Designing a minibinder for a Pyricularia oryzae CENP-V/GFA domain

This site on the CENP-V/GFA domain-containing protein of Pyricularia oryzae mixes aromatic rings with acidic and basic side chains. A binder must cover the oily patches without leaving neighbouring charges buried and unpaired.

Target sequence: MTTLRGHCVCGQVAYSVELDSAEDARTSLCHCTSCKRAFGTENGVTTKVPVQGFTYTRGTPKQHKQTGNGVIREFCGDCGAYLCEYGEAAAEKFRYVAWGSFDDQDRDKVPPKGEFFCSQRDGWMPEVPGVFHKQEIKE

Starting minibinder, 65 residues: GLLRRLIEVLRRERPEVVREQRSIILFSLDHAIRLHRGRATPEEIIEDTAADVMLYYERHRGSQQ

The two are predicted to dock like this:
Amino acid sequence: MTTLRGHCVCGQVAYSVELDSAEDARTSLCHCTSCKRAFGTENGVTTKVPVQGFTYTRGTPKQHKQTGNGVIREFCGDCGAYLCEYGEAAAEKFRYVAWGSFDDQDRDKVPPKGEFFCSQRDGWMPEVPGVFHKQEIKE
Amino acid sequence: GLLRRLIEVLRRERPEVVREQRSIILFSLDHAIRLHRGRATPEEIIEDTAADVMLYYERHRGSQQ
């Protein structure tokens, strides 16, 4: 049993993730423009977890559903910190937790397993070694 | 098998996903099988994988708008 915890910048919204094993989580980086915009950095880093173990333990996030596709994003309505996302098809299956919102001691338990859309990586950013790589958006 | 049935499900909803996202389909399928530790039905594995793949497709689609 592994429990991961995290919260927004101000602490008003917090969550826990209960897993049978840390290996059940899958952390990945995505270099597409949507992730850059949503996270405000060169990439988005999310940890896919089964929805059954994910619980908001304090507060309630604000939610935004992107028009024209199925991406749903949850964030703290007060401080703005990004907490998780999921697709409409994944609503009863998975949450994709913003990796940076995990408490420090928990982030090391869920290192990256994949790096997506690597052709969109900005030139100053090195490749993550030893993980799955998808270079092109269409391949 | 599982891959063929998964491709049929994805092709029905978004045929371009099958053409454009093959490596993510395989990566996601592998994780879904391992996550269930052999206790899931083929349908559950297929549904999990399809949901996962659709997220990455939808993220990318948003980038092109």

All structures and binding outcomes here are computed, and none is measured. Each design is compared with the parent, the best design up to that point.

1. Q: Binder Leu26, in helix 2, has no lasting contact with the target. Could glutamate in place of Leu26 give a tighter hold? A: Yes, a tighter hold is predicted, and this becomes the parent. Glu26 makes no lasting contact either, but binder Ser23 gains hydrogen bonds to target Glu139, so the benefit may be indirect.

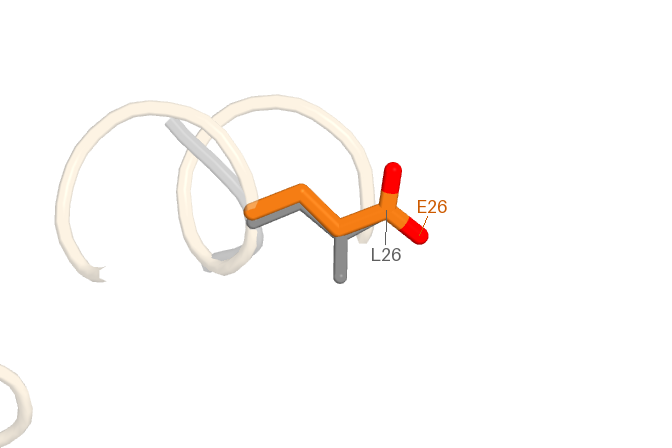
Glutamate in place of Leu26, old side chain gray and new orange, with no target residue (blue in the close-ups) near enough to draw. The close-ups each come from a single predicted structure, whose polar contacts are dashed; only those that persist from model to model count as bonds in the text.

2. Q: Binder Ser23 rests on target Phe132 and hydrogen-bonds to Glu139. Arginine in place of Ser23 would impair recognition: true? A: True, predicted recognition is impaired, and the parent stays. Arg23 only grazes target Glu115, Phe116 and Phe132. The long side chain may unsettle the target's C-terminal tail, where binder Glu20 also loses contacts.

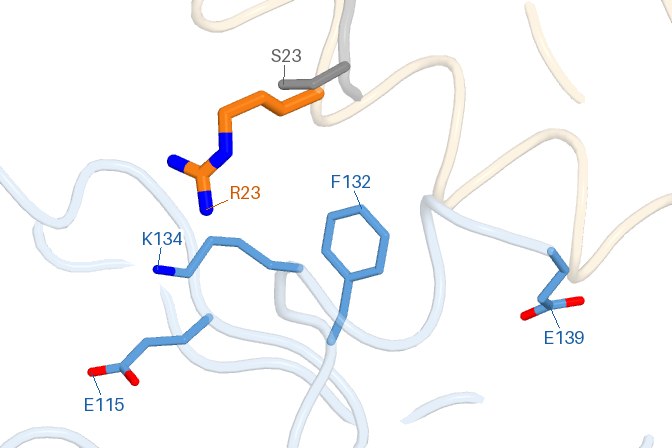
Arginine in place of Ser23, with target Glu115, Phe132, Lys134 and Glu139.

3. Q: This design puts lysine in place of Arg19, aspartate in place of both Glu20 and Glu58, and glutamate in place of Arg37. Arg19 grazes the target's tail, Glu20 holds it, Glu58 contacts target Asn69, and Arg37 pairs with target Asp20 and Asp24. Do the swaps disrupt association? A: Yes, modelled association is disrupted, and the parent stays. The binder shifts, and position 37 loses its salt bridges. Repulsion from the target's aspartates is plausible, though no swap is isolated.

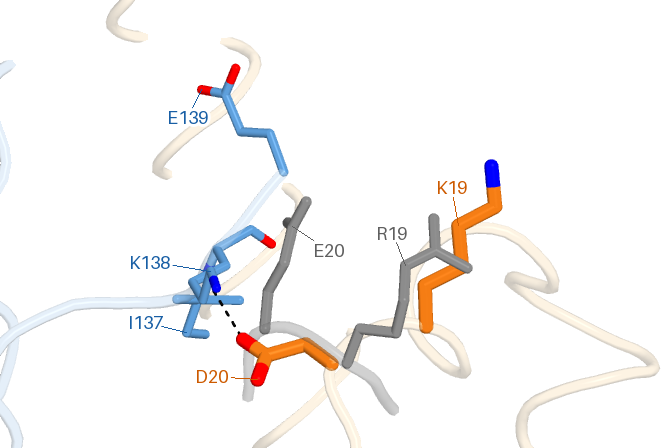
Aspartate in place of Glu20 and lysine in place of Arg19, with target Ile137, Lys138 and Glu139.

4. Q: Binder Leu55, in helix 3, lies against target Tyr86 and Tyr96. Is the variant with phenylalanine in place of Leu55 predicted to be the better binder? A: Yes, predicted better, and it becomes the parent. Phe55 keeps both tyrosine contacts and adds target Glu85 and Gly87. The broad ring probably covers this aromatic patch more fully.

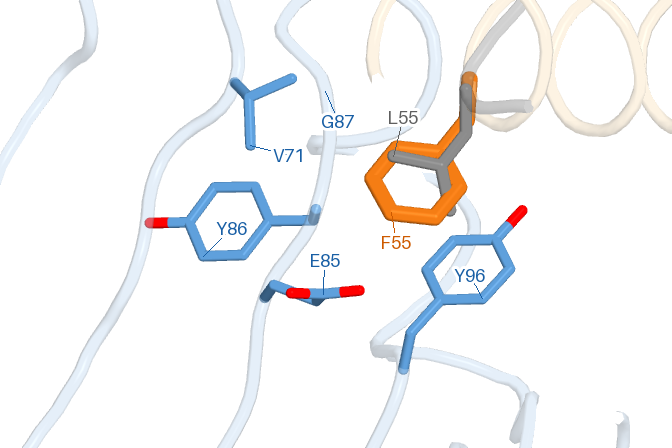
Phenylalanine in place of Leu55, with target Glu85, Tyr86, Gly87 and Tyr96.

5. Q: Consider lysine in place of Arg22, tyrosine in place of Arg37, arginine in place of Glu47 and methionine in place of Phe55. On the target, the old residues respectively bond to Glu139, pair with Asp24, graze Lys93 and cover the tyrosine patch. Is this expected to enhance or reduce affinity? A: It is expected to reduce it greatly, and the parent stays. No reliable bound arrangement emerges, so contacts cannot explain the loss.

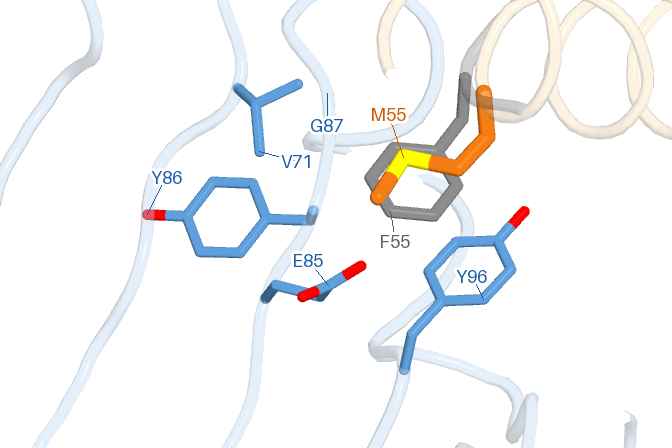
Methionine in place of Phe55, with target Glu85, Tyr86, Gly87 and Tyr96.

6. Q: Binder Tyr56 hydrogen-bonds to target Arg26 and leans on Tyr96 and Phe116. Should I expect phenylalanine in place of Tyr56 to boost binding? A: No, expect a decline, so the parent stays. Phe56 retains only the Phe116 contact. Removing the hydroxyl removes the bond to Arg26, which likely matters in this parent.

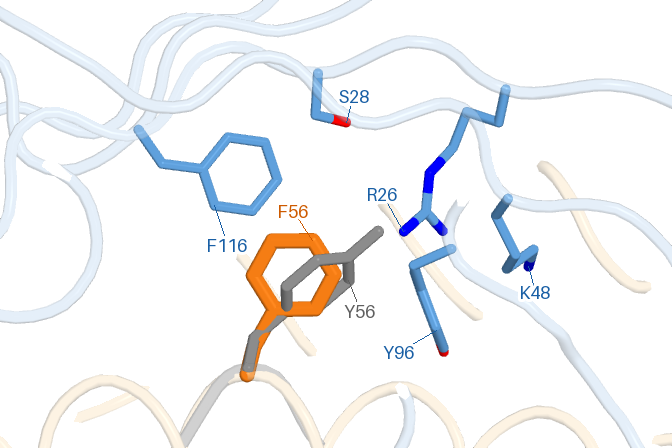
Phenylalanine in place of Tyr56, with target Arg26, Tyr96 and Phe116.

7. Q: Here the swaps are leucine in place of Gln21, methionine in place of Phe27, proline in place of Ser28 and alanine in place of Phe55. Gln21 bonds to target Ile137, Ser28 skims target Arg26, and both phenylalanines cover aromatic patches. Could this tighten the hold? A: No, a far looser hold is predicted, and the parent stays. The binder cannot be placed with confidence. Losing two rings and putting proline in a helix could both contribute.

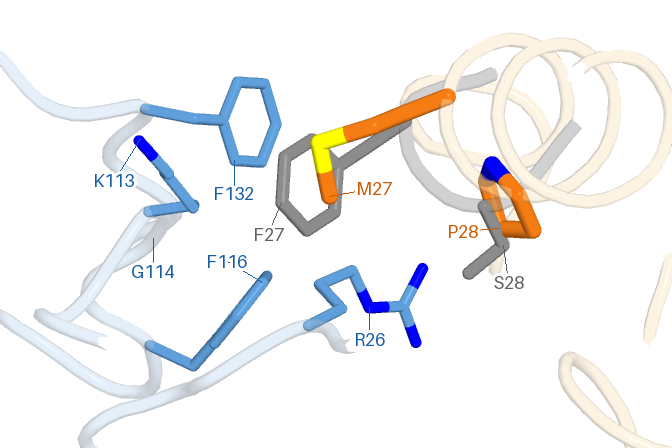
Methionine in place of Phe27 and proline in place of Ser28, with target Arg26, Lys113, Phe116 and Phe132.

8. Q: Take methionine in place of Glu20, asparagine in place of Arg37, alanine in place of Asp48 and glutamine in place of Arg59. Glu20 holds the target's tail, and the others form salt bridges with target Asp24, Lys93 and Glu85, respectively. Recognition would be impaired: true? A: True, predicted recognition is severely impaired, and the parent stays. Gln59 hydrogen-bonds to Glu85, but all three salt bridges disappear. Their combined loss probably outweighs a new one between binder Glu47 and target Lys93.

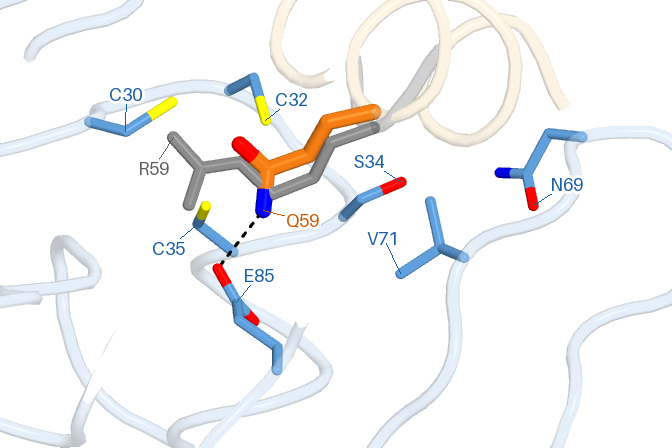
Glutamine in place of Arg59, with target Ser34, Cys35 and Glu85.

9. Q: Binder Gln21 hydrogen-bonds to the backbone of target Ile137. Does methionine in place of Gln21 disrupt association? A: Yes, computed association is disrupted, and the parent stays. Met21 settles against target Phe117, but that contact apparently does not repay the tail hydrogen bonds lost here and at binder Glu20 and Ser23.

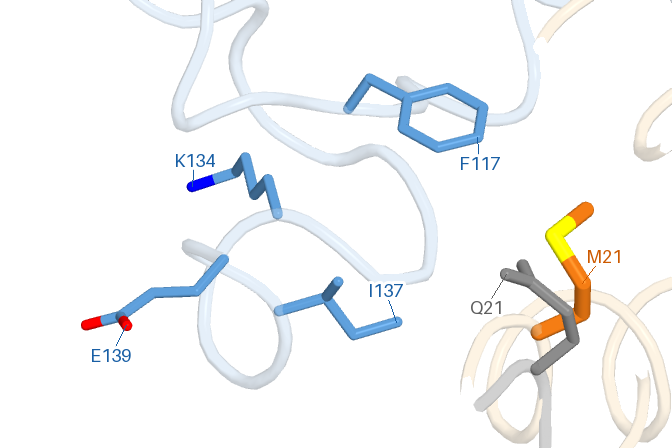
Methionine in place of Gln21, with target Phe117, Lys134, Ile137 and Glu139.

10. Q: This design has lysine in place of Arg39, glutamate in place of Asp48, serine in place of Asp52 and serine in place of Gly62. Arg39 and Gly62 hardly reach the target. Asp48 pairs with target Lys93, while Asp52 pairs with target Arg26 and Lys48 and bonds to Tyr96. Is it predicted to be the better binder? A: No, predicted far worse, and the parent stays. Glu48 and Ser52 touch target Phe94, but neither forms a salt bridge. Dismantling this charged network is the likely cause, though no single swap can be blamed.

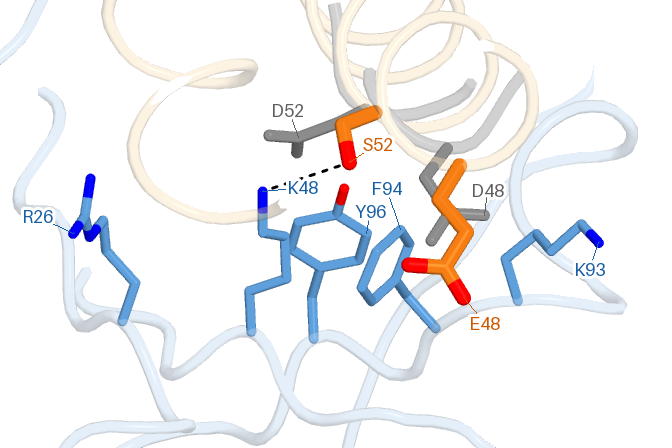
Serine in place of Asp52 and glutamate in place of Asp48, with target Arg26, Lys48, Lys93, Phe94 and Tyr96.

11. Q: Arg37, in a binder loop, pairs with target Asp24. Is lysine in place of Arg37 expected to be affinity-enhancing or affinity-reducing? A: Expected to be reducing, so the parent stays. Lys37 merely brushes target Ser21 and Asp24. Charge alone seems insufficient, perhaps because arginine's longer reach and forked tip suit this carboxylate.

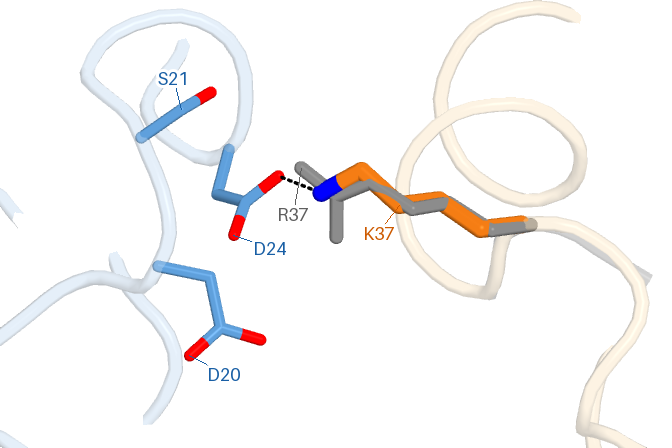
Lysine in place of Arg37, with target Asp20, Ser21 and Asp24.

12. Q: Binder Arg19 only grazes target Glu139. Should I expect valine in place of Arg19 to boost binding? A: No, expect a steep decline, so the parent stays. Val19 has no persistent contact, and binder Glu20 loses its grip on target Lys134, Lys138 and Glu139. Valine's branching suits helices poorly and may distort this stretch.

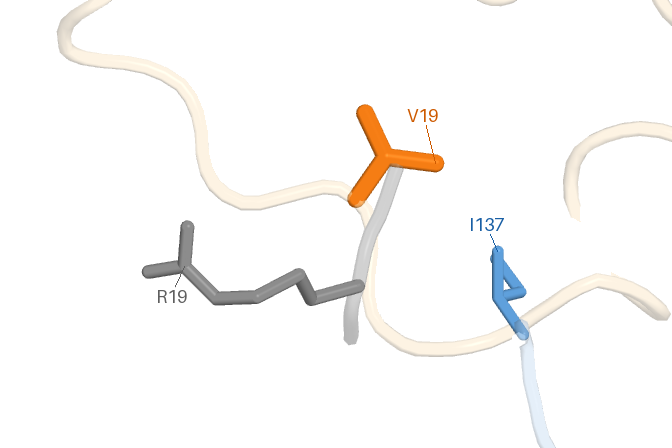
Valine in place of Arg19, with the old binder laid onto the new pose beside target Ile137.

13. Q: Consider asparagine in place of Val17, phenylalanine in place of both Gln21 and Tyr56, and arginine in place of Leu35. Val17 has no regular partner. On the target, Gln21 bonds to Ile137, Tyr56 bonds to Arg26, and Leu35 touches Asp24 and Pro50. Could this tighten the hold? A: Yes, a tighter hold is predicted, and all four swaps enter the parent. Phe21 and binder Glu20 now meet target Phe117. Arg35 rests on target Asp24, Asn17 stays unengaged, and Phe56 makes only faint contacts. The rearrangement around Phe117 may help, but credit cannot be assigned, and Phe56 alone was unfavorable in design 6.

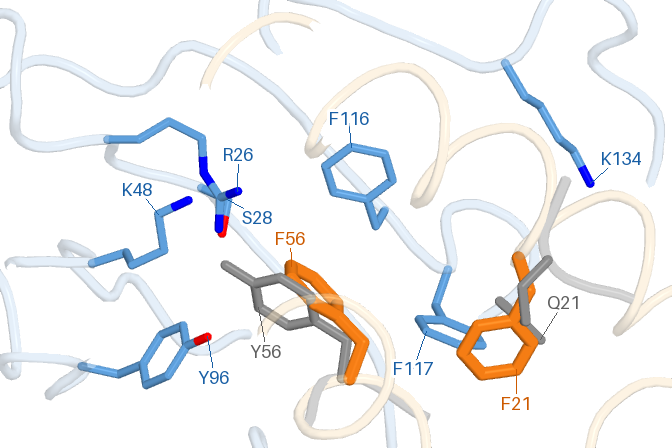
Phenylalanine in place of both Tyr56 and Gln21, with target Arg26, Tyr96, Phe116 and Phe117.

14. Q: Take methionine in place of Leu2, glutamate in place of Arg11, and aspartate in place of both Glu20 and Ser23. Arg11 has no lasting contact. On the target, Leu2 touches Ala89, Ser23 touches Lys134, and Glu20 bonds to Phe117 and pairs with Lys134. Recognition would be impaired: true? A: True, according to the prediction, and the parent stays. Met2 loses contact, and Asp23 lies on target Phe132. Binder Asp20 still touches Phe117 but loses both polar links, possibly because it is too short. Its share of the decline is unknown.

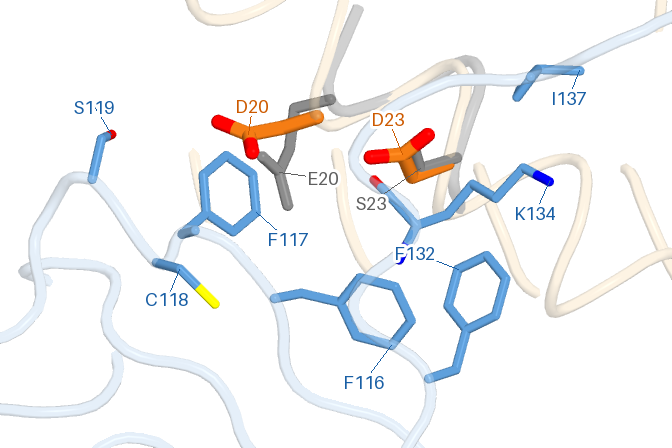
Aspartate in place of both Ser23 and Glu20, with target Phe117, Phe132 and Lys134.

15. Q: Binder Arg19 now sits near the like charge of target Lys134. Does aspartate in place of Arg19 disrupt association? A: No, modelled association is about the same, and the parent stays. Asp19 only skims target Lys134 and Ile137, perhaps too loosely for the reversed charge to pay off.

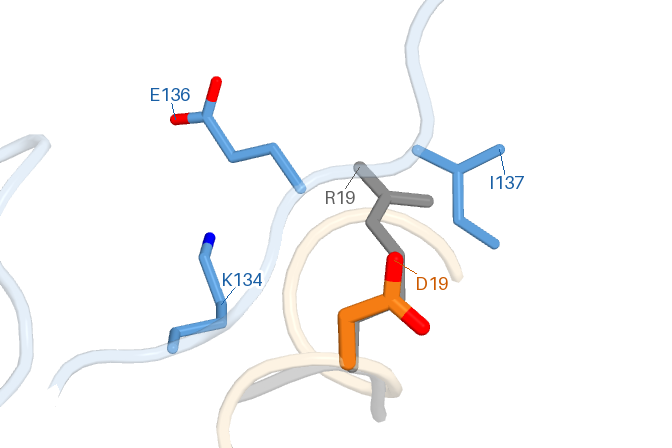
Aspartate in place of Arg19, with target Lys134, Glu136 and Ile137.

16. Q: Binder Arg59 lies against target Cys30 and Cys35, bonds through its backbone to Ser34, and pairs with Glu85. Is the variant with lysine in place of Arg59 predicted to be the better binder? A: No, predicted worse, and the parent stays. Lys59 keeps the salt bridge and touches target Cys35 and Val71, but loses Cys30 and Ser34. Arginine's shape therefore seems to matter alongside its charge.

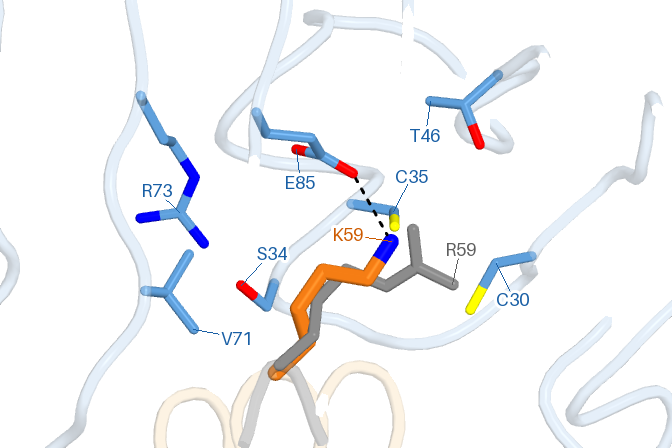
Lysine in place of Arg59, with target Cys30, Ser34, Cys35, Val71 and Glu85.

17. Q: Binder Phe56 lightly brushes target Arg26, Ser28 and Phe116. Is leucine in place of Phe56 expected to enhance or reduce affinity? A: Expected to reduce it, so the parent stays. Leu56 presses on Phe116, yet binder Ser23, Glu26 and Phe27 each lose a contact. A ring here may help position helix 2.

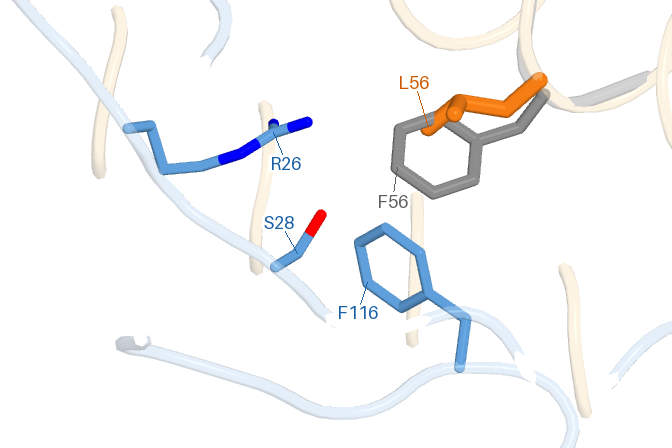
Leucine in place of Phe56, with target Arg26, Ser28 and Phe116.

The best overall is design 13, which carries Asn17, Phe21, Glu26, Arg35, Phe55 and Phe56. It is predicted to bind far better than the start, with a confidently modelled interface.

Final sequence: GLLRRLIEVLRRERPENVREFRSIIEFSLDHAIRRHRGRATPEEIIEDTAADVMFFYERHRGSQQ

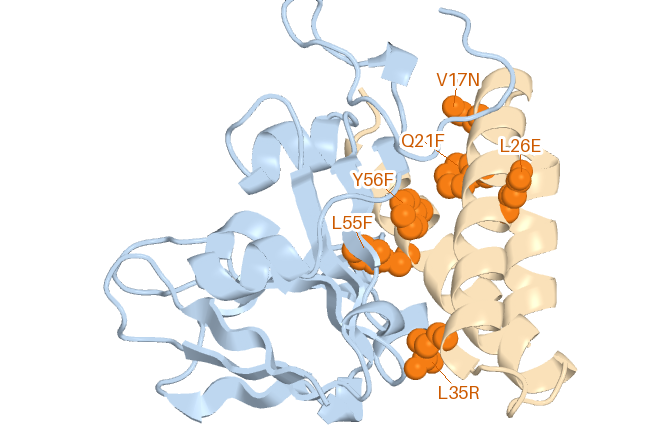
The final complex, target pale blue and binder pale orange, with side chains that differ from the start as orange spheres.

The predictions favor binder rings on the target's aromatic patches: Phe55 against Tyr86 and Tyr96, Phe27 against Phe116 and Phe132, and Phe21, helped by the oily Ile24, against Phe117. Of these, only Phe55 has its benefit isolated. At binder position 56, tyrosine beats phenylalanine in one parent, and phenylalanine beats leucine in another.

Around the rings, they favor charges of the right reach. Binder Arg37 and Arg59 meet target Asp24 and Glu85, binder Asp48 meets target Lys93, binder Asp52 meets target Arg26 and Lys48, and binder Glu20 meets target Lys134. Glutamate is also preferred to leucine at binder position 26. In the binder, the predictions argue against lysine at 37 or 59, arginine at 23, methionine at 21, valine at 19, and combinations that strip away several rings or salt bridges.